The surface that the binder covered lay mostly on the helices of an ATP-cone domain-containing protein from an Oscillospiraceae bacterium. It ran from a polar, largely acidic stretch across a hydrophobic patch to a neighboring loop and strand. The binder was a 94-residue minibinder with three helices.

Target sequence: MRIIKRSGQNEKFSLNKLRLSVTYASDRSGKPLNKGDLDVVVSEIMQIIGNRDSIKSVHIKMITAGVLYVLGFREISKQYSDFKV

Starting binder: DDEEEKRARLVLRRMKRAHRRIKRYNKKADKVREKIDKLEKKEDKDEEEEEEIEELEEEIKKLYRKNSPYIRFYVFFLLFKRNEGFLAFLYKNQ

Backbone model:
């Protein structure tokens, strides 16, 4: 799967990069996710993304922030959303 | 027109149910998170305590799996309210 950035550049999707971006926001929140919650967050994001050939970077960011918010991680969602594209 | 109101009422009922299920999930998950937090603060954890942390983390995953359809539906609703273009993207690819 490819990520289409606002610039039009393409890059390969990396699950590890997704996990790291959530982990970074989590660490900044002051109440970091445990591994089980991190796995849950990533699993839900991947279910929403599903099987597709490409996805816009802005859509991954919206999905990630929304999942964090719904699962009760409001501060992490805020830290993630404040992180610029 | 009358059909649109019917659909809106059904969506609202599903949203209220999903919200209640997510609150129940988070309440149960918080109890598990408290146990994990206490164990992770301990120095010199033995092998059984490390295993207990892993079991508690798996318990969170099990709670999530029971509630995943409600969580996903509620996420779609929130993202729809914020961005109609994103919702069209989701429907196009499903």
């Amino acid at each position: 799967m490819r990520i289409i950035k606002r610039s039009g550049q393409n890059e390969k999707f990396s699950l590890n990069k997704l996990r790291l971006s959530v982990t970074y926001a989590s660490d900044r929140s002051g109440k970091p996710l445990n591994k089980g919650d991190l796995d849950v967050v990533v699993s839900e994001i991947m279910q929403i993304i599903g099987n597709r050939d490409s996805i816009k970077s802005v859509h991954i960011k919206m999905i990630t922030a929304g999942v964090l918010y719904v699962l009760g991680f409001r501060e992490i969602s805020k830290q993630y959303s404040d992180f610029k594209v | 027109d009358d059909e649109e109101e019917k659909r809106a009422r059904l969506v609202l009922r599903r949203m209220k149910r999903a919200h209640r299920r997510i609150k129940r999930y988070n309440k149960k998950a918080d109890k598990v998170r408290e146990k994990i937090d206490k164990l992770e603060k301990k120095e010199d954890k033995d092998e059984e305590e490390e295993e207990e942390i892993e079991e508690l983390e798996e318990e969170i995953k099990k709670l999530y799996r029971k509630n995943s359809p409600y969580i996903r539906f509620y996420v779609f609703f929130l993202l729809f309210k914020r961005n109609e273009g994103f919702l069209a993207f989701l429907y196009k690819n499903q």

All the structures and binding effects described here were computed, and none was measured. Each candidate was made from the running best and compared with it.

The first candidate, N83D, changed a binder loop residue that rested against the target's Met62. The mutation was predicted to weaken binding, and the starting design stayed in place. Asp83 only grazed the target's His59 and Met62. Aspartate is nearly the same shape as asparagine, so the likely cost was a negative charge beside a nonpolar side chain.

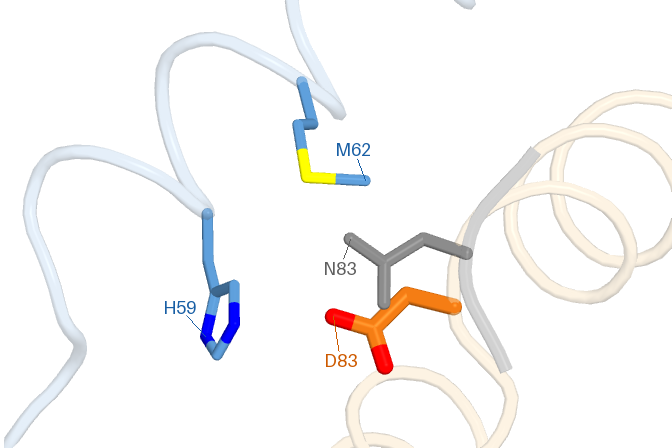
N83D beside the target's His59 and Met62, with the old side chain in gray, the new one in orange and target residues in blue. Only one of the repeated predictions is pictured each time, with dashes for its possible hydrogen bonds; the text counts only contacts that most of the models share.

Y64M replaced a tyrosine on the binder's second helix that lay against the target's Val40 and Glu44 and hydrogen-bonded to the glutamate. This was computed to be strongly unfavorable. The candidate could not be placed reliably on the target. Methionine has neither a ring nor a hydroxyl, and the loss of either could have mattered.

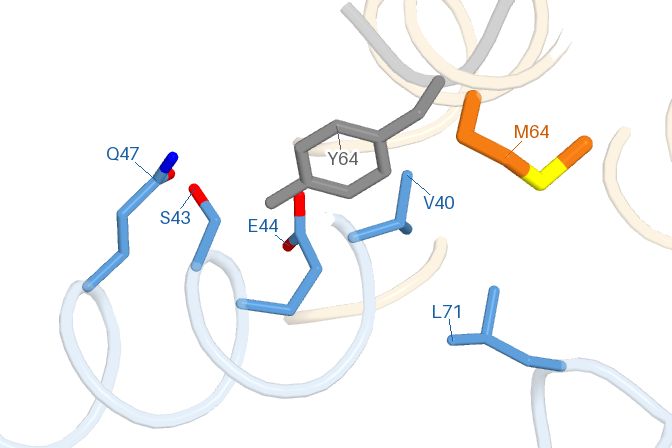
Y64M with the target's Val40, Ser43, Glu44, Gln47 and Leu71.

On the first helix, N26R changed an asparagine that only brushed the target's Val70, Leu71 and Gly72. It was predicted to strengthen binding and became the running best. Arg26 hydrogen-bonded to the target backbone at Tyr69 and Val70 and lay against Gly72. Carbonyls at the end of a helix are good partners for a long, positively charged donor, which probably outweighed the nearness of the target's Arg74. Elsewhere, the binder's Arg72 settled against the target's Gln47, while the Ser68 hydrogen bond to Gln47 and the backbone bond between Arg72 and Glu44 disappeared.

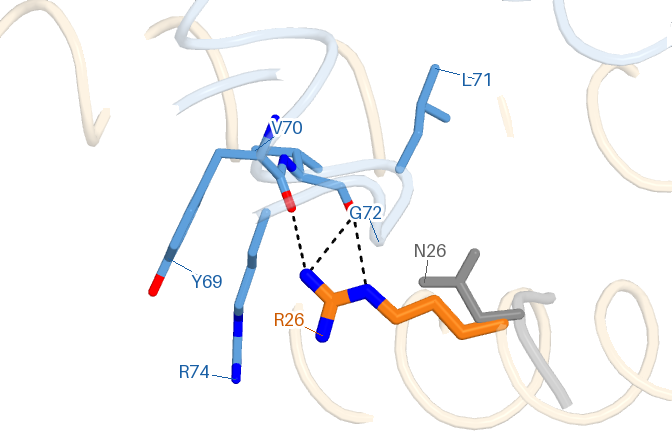
N26R with the target's Tyr69, Val70, Leu71, Gly72 and Arg74.

That same binder Arg72, touching the target's Glu44 and hydrogen-bonded to Gln47, was replaced in R72Y. Predicted binding weakened sharply. Tyr72 contacted Gln47 and Ile48 and made a backbone hydrogen bond with Glu44, and the binder's Ser68 regained its bond to Gln47. These contacts apparently could not make up for removing a flexible positive side chain from beside a glutamate.

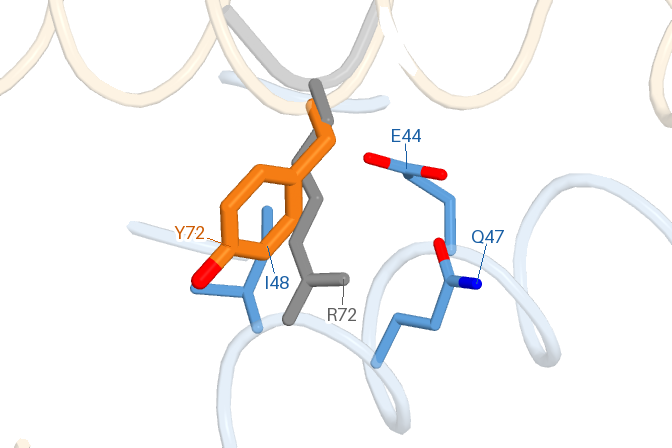
R72Y with the target's Glu44, Gln47 and Ile48.

R26Q exchanged the arginine bonded to the target backbone at Tyr69 and Val70 for a neutral amide. The exchange was computed to be unfavorable, so Arg26 stayed. Gln26 kept the hydrogen bond to Val70 and touched Leu71, but lost Tyr69 and Gly72. Like the original asparagine, it probably lacked the reach and charge that suited this helix end.

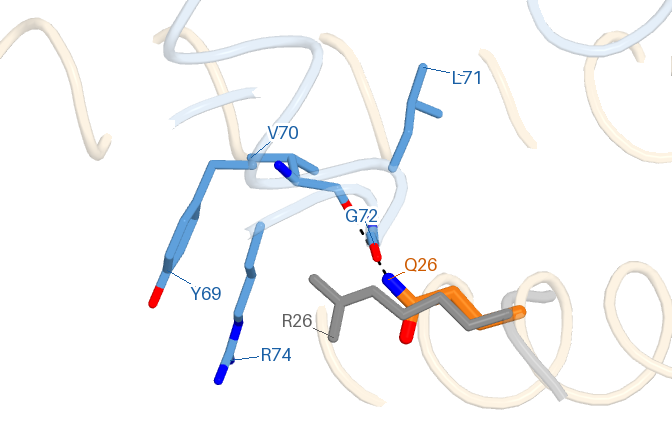
R26Q with the target's Tyr69, Val70, Leu71, Gly72 and Arg74.

R26M put a long, nonpolar side chain in place of the same arginine, with its backbone bonds and its contact with the target's Gly72. A large weakening of binding was predicted, and no dependable binding arrangement emerged. Methionine cannot donate a hydrogen bond to a carbonyl, which suggested that length alone was not enough here.

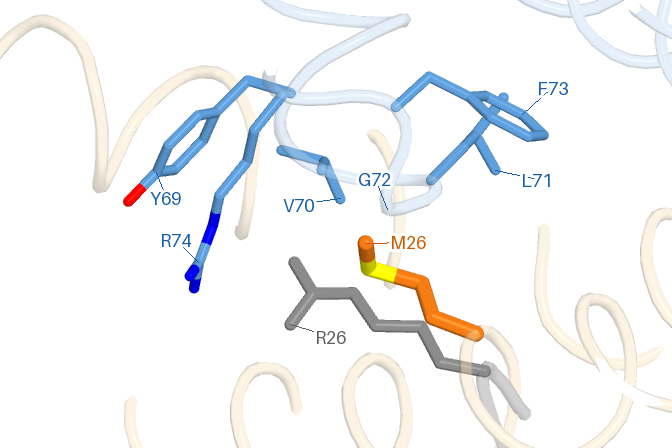
R26M laid onto the earlier design's pose, with the target's Tyr69, Val70, Leu71, Gly72, Phe73 and Arg74.

On the binder's third helix, F86M replaced a ring that covered the target's His59, Met62 and Ile63. Predicted binding was essentially unchanged, and the mutation was not kept. Met86 still met His59 and Met62, while the binder's Phe89 took up contact with Ile63 and its Asn93 left the target's Arg52. A flexible hydrophobic side chain seemed adequate, perhaps because a neighbor could share the work.

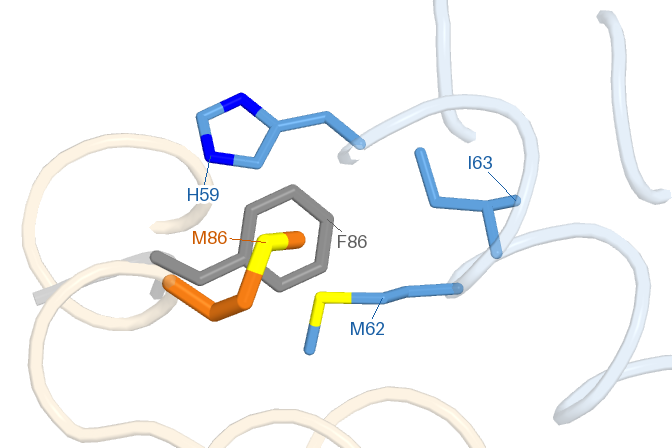
F86M with the target's His59, Met62 and Ile63.

I22V trimmed one carbon from a first-helix residue that sat against the target's Val70. It was computed to be favorable, and the design carrying N26R+I22V became the running best. Val22 still touched Val70, and the binder's Arg26 gave up its bond to Tyr69, so that bond was evidently dispensable. The contacts did not explain the gain, though a smaller side chain may have fitted more comfortably.

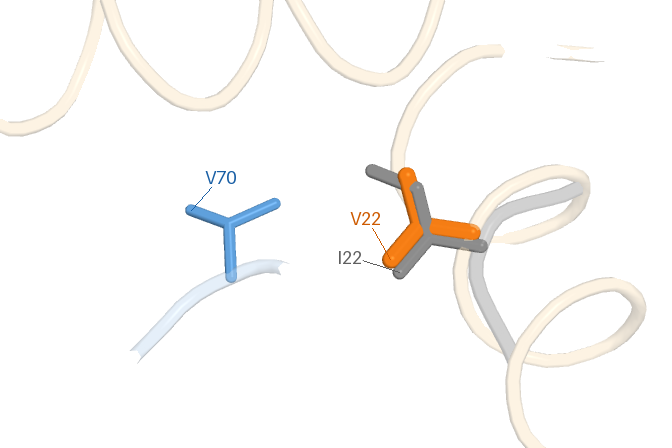
I22V against the target's Val70.

The binder's Phe89 spread across the target's Arg52, Ile55, His59 and Ile63, and F89L made it smaller and aliphatic. The computed effect was neutral, leaving the running best as it was. Leu89 made only glancing contact with Arg52 and His59. Losing so much packing at no clear cost suggested that this edge of the interface contributed little.

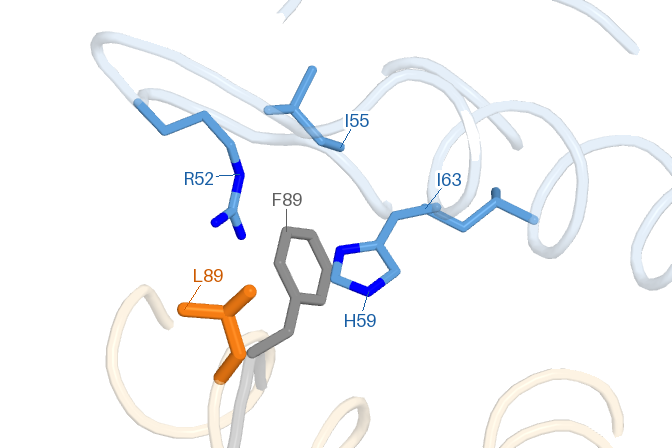
F89L with the target's Arg52, Ile55, His59 and Ile63.

F89Y instead added a hydroxyl to the ring that lay on those same residues. Binding was predicted to stay about the same, and Phe89 was retained. Tyr89 held no lasting contact with the target, although the binder's Gln94 gained a hydrogen bond to the backbone of the target's Ile48. As with leucine, packing at position 89 appeared to be optional.

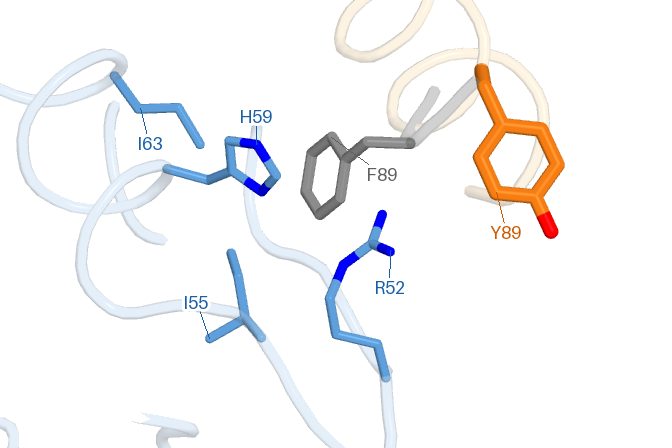
F89Y with the target's Arg52, Ile55, His59 and Ile63.

R82Q removed a positive charge from the end of the binder's second helix, where the arginine had no persistent partner on the target. It made no clear difference to predicted binding and was set aside. Gln82 also stayed clear of the target, which probably explained the indifference.

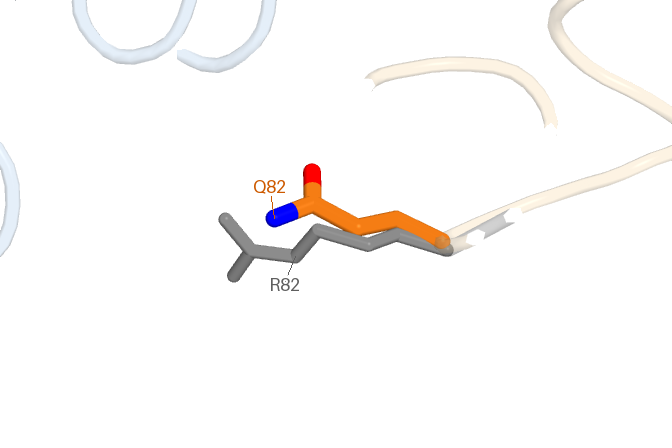
R82Q, with no target residue close enough to be drawn.

E43K reversed the charge of a binder loop residue that had no stable contact with the target. The reversal was computed to be neutral and was not carried forward. Lys43 found no partner either, and was presumably too distant to feel much of the target's acidic stretch.

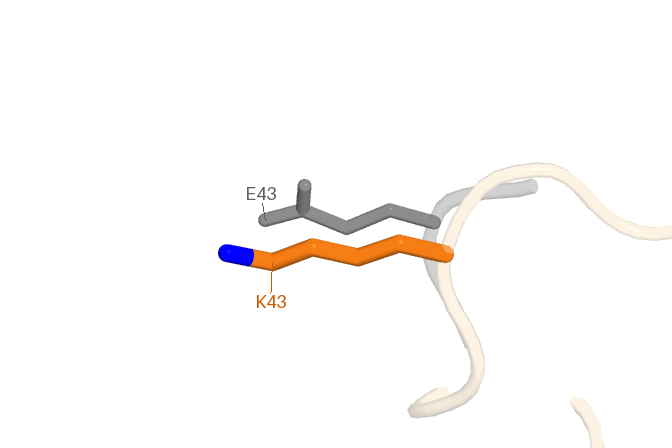
E43K, with no target residue near enough to show.

E34D shortened an acidic side chain on the binder's first helix, also outside the interface. Predicted binding held level, so the running best stood. Asp34 remained off the target, and although aspartate generally suits helices less well than glutamate, no penalty was apparent.

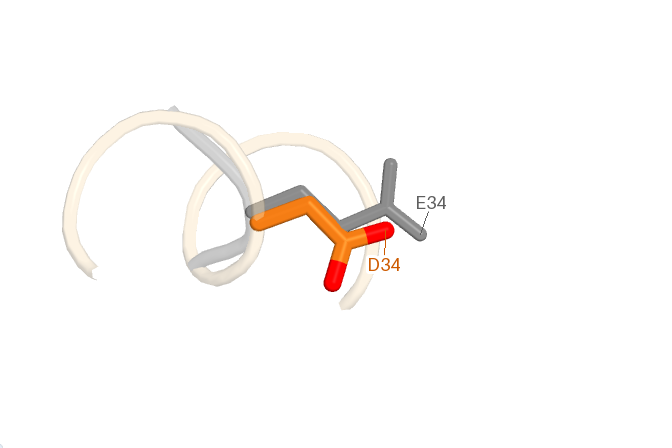
E34D, with no target residue within drawing range.

Further along that helix, I36E placed an acid where an isoleucine had leaned on the target's Asn34. The mutation was predicted to weaken binding severely. Glu36 kept the contact and added a hydrogen bond to Asn34, but the binder's Arg33 and Ile60 both lost their packing against the target's Asp37. A negative charge near that aspartate may have disturbed the surrounding fit, costing more than the new bond returned.

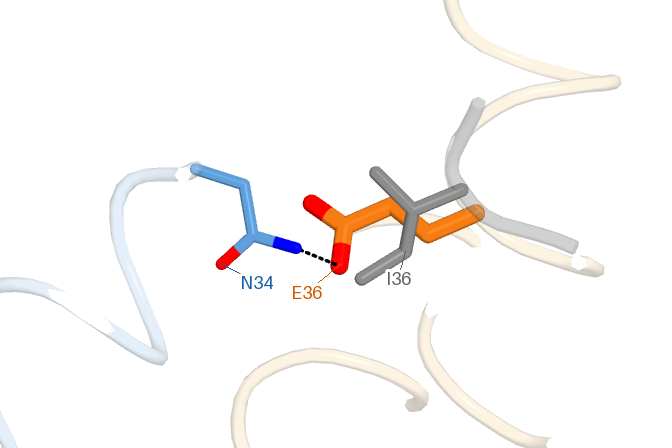
I36E beside the target's Asn34.

Y64F removed only the hydroxyl from the binder tyrosine that covered the target's Val40 and hydrogen-bonded to Glu44. The computed effect was heavily unfavorable. Phe64 still touched both residues, but the hydrogen bond was gone, and the binder's Arg72 slipped off Glu44. New bonds from Arg72 to the target's Gln47 and from Arg26 to Tyr69 did not compensate. Together with Y64M, this pointed to the hydroxyl as the essential feature, probably because a partly covered carboxylate needs a donor.

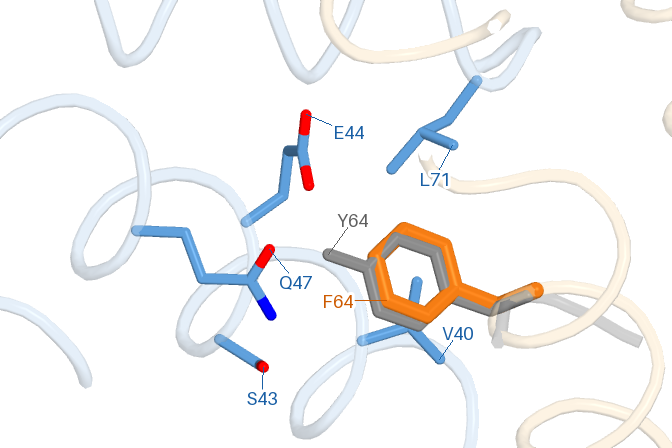
Y64F with the target's Val40, Ser43, Glu44, Gln47 and Leu71.

I71M replaced a second-helix isoleucine that nestled against the target's Glu44 and Leu71. Binding was predicted to be much weaker, and the modelled complex was too uncertain for its contacts to be read. Since both side chains are hydrophobic, the site probably depended on the compact, branched shape of isoleucine.

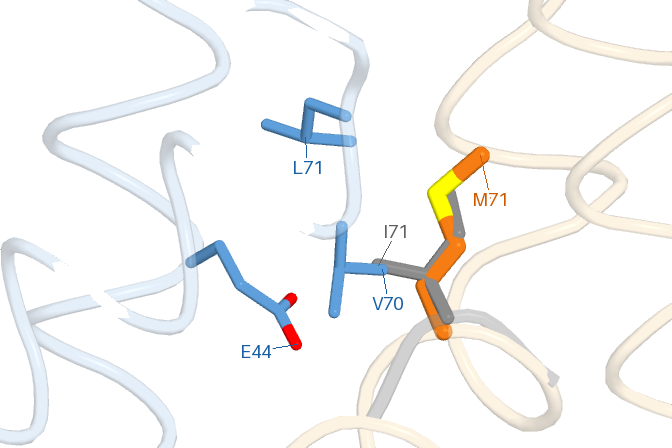
I71M with the target's Glu44, Val70 and Leu71.

The best design overall carried I22V+N26R. It was predicted to bind more strongly than the starting design, with a confidently modelled interface.

Final binder: DDEEEKRARLVLRRMKRAHRRVKRYRKKADKVREKIDKLEKKEDKDEEEEEEIEELEEEIKKLYRKNSPYIRFYVFFLLFKRNEGFLAFLYKNQ

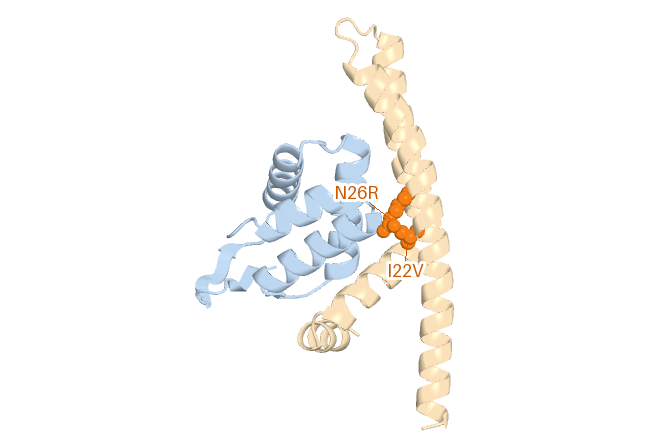
The final complex, with the target in pale blue, the binder in pale orange and the side chains changed from the start as orange spheres.

The predictions favored a binder that gave the target's Glu44 the right neighbors: a hydrogen-bonding tyrosine at position 64, a branched hydrophobic residue at 71, and an arginine at 72, which formed a salt bridge with it in the final model. At the helix end around the target's Val70, they favored arginine at binder position 26 to engage the backbone, and valine over isoleucine at 22.

The binder's Tyr25, Tyr74, Val75, Phe76, Leu78 and Leu79 covered the hydrophobic patch, while its Arg33 and Lys61 paired with the target's Asp37 and Asp39. None of these was mutated, so their importance rested on the modelled contacts alone. Binder positions 86 and 89 accepted the other hydrophobic or aromatic residues tried, and 34, 43 and 82 were indifferent to their mutations. The changes to avoid, by these predictions, were acids at 36 or 83, loss of the hydroxyl at 64, methionine at 71, and uncharged replacements for the arginines at 26 and 72, even when the new residue made contacts of its own.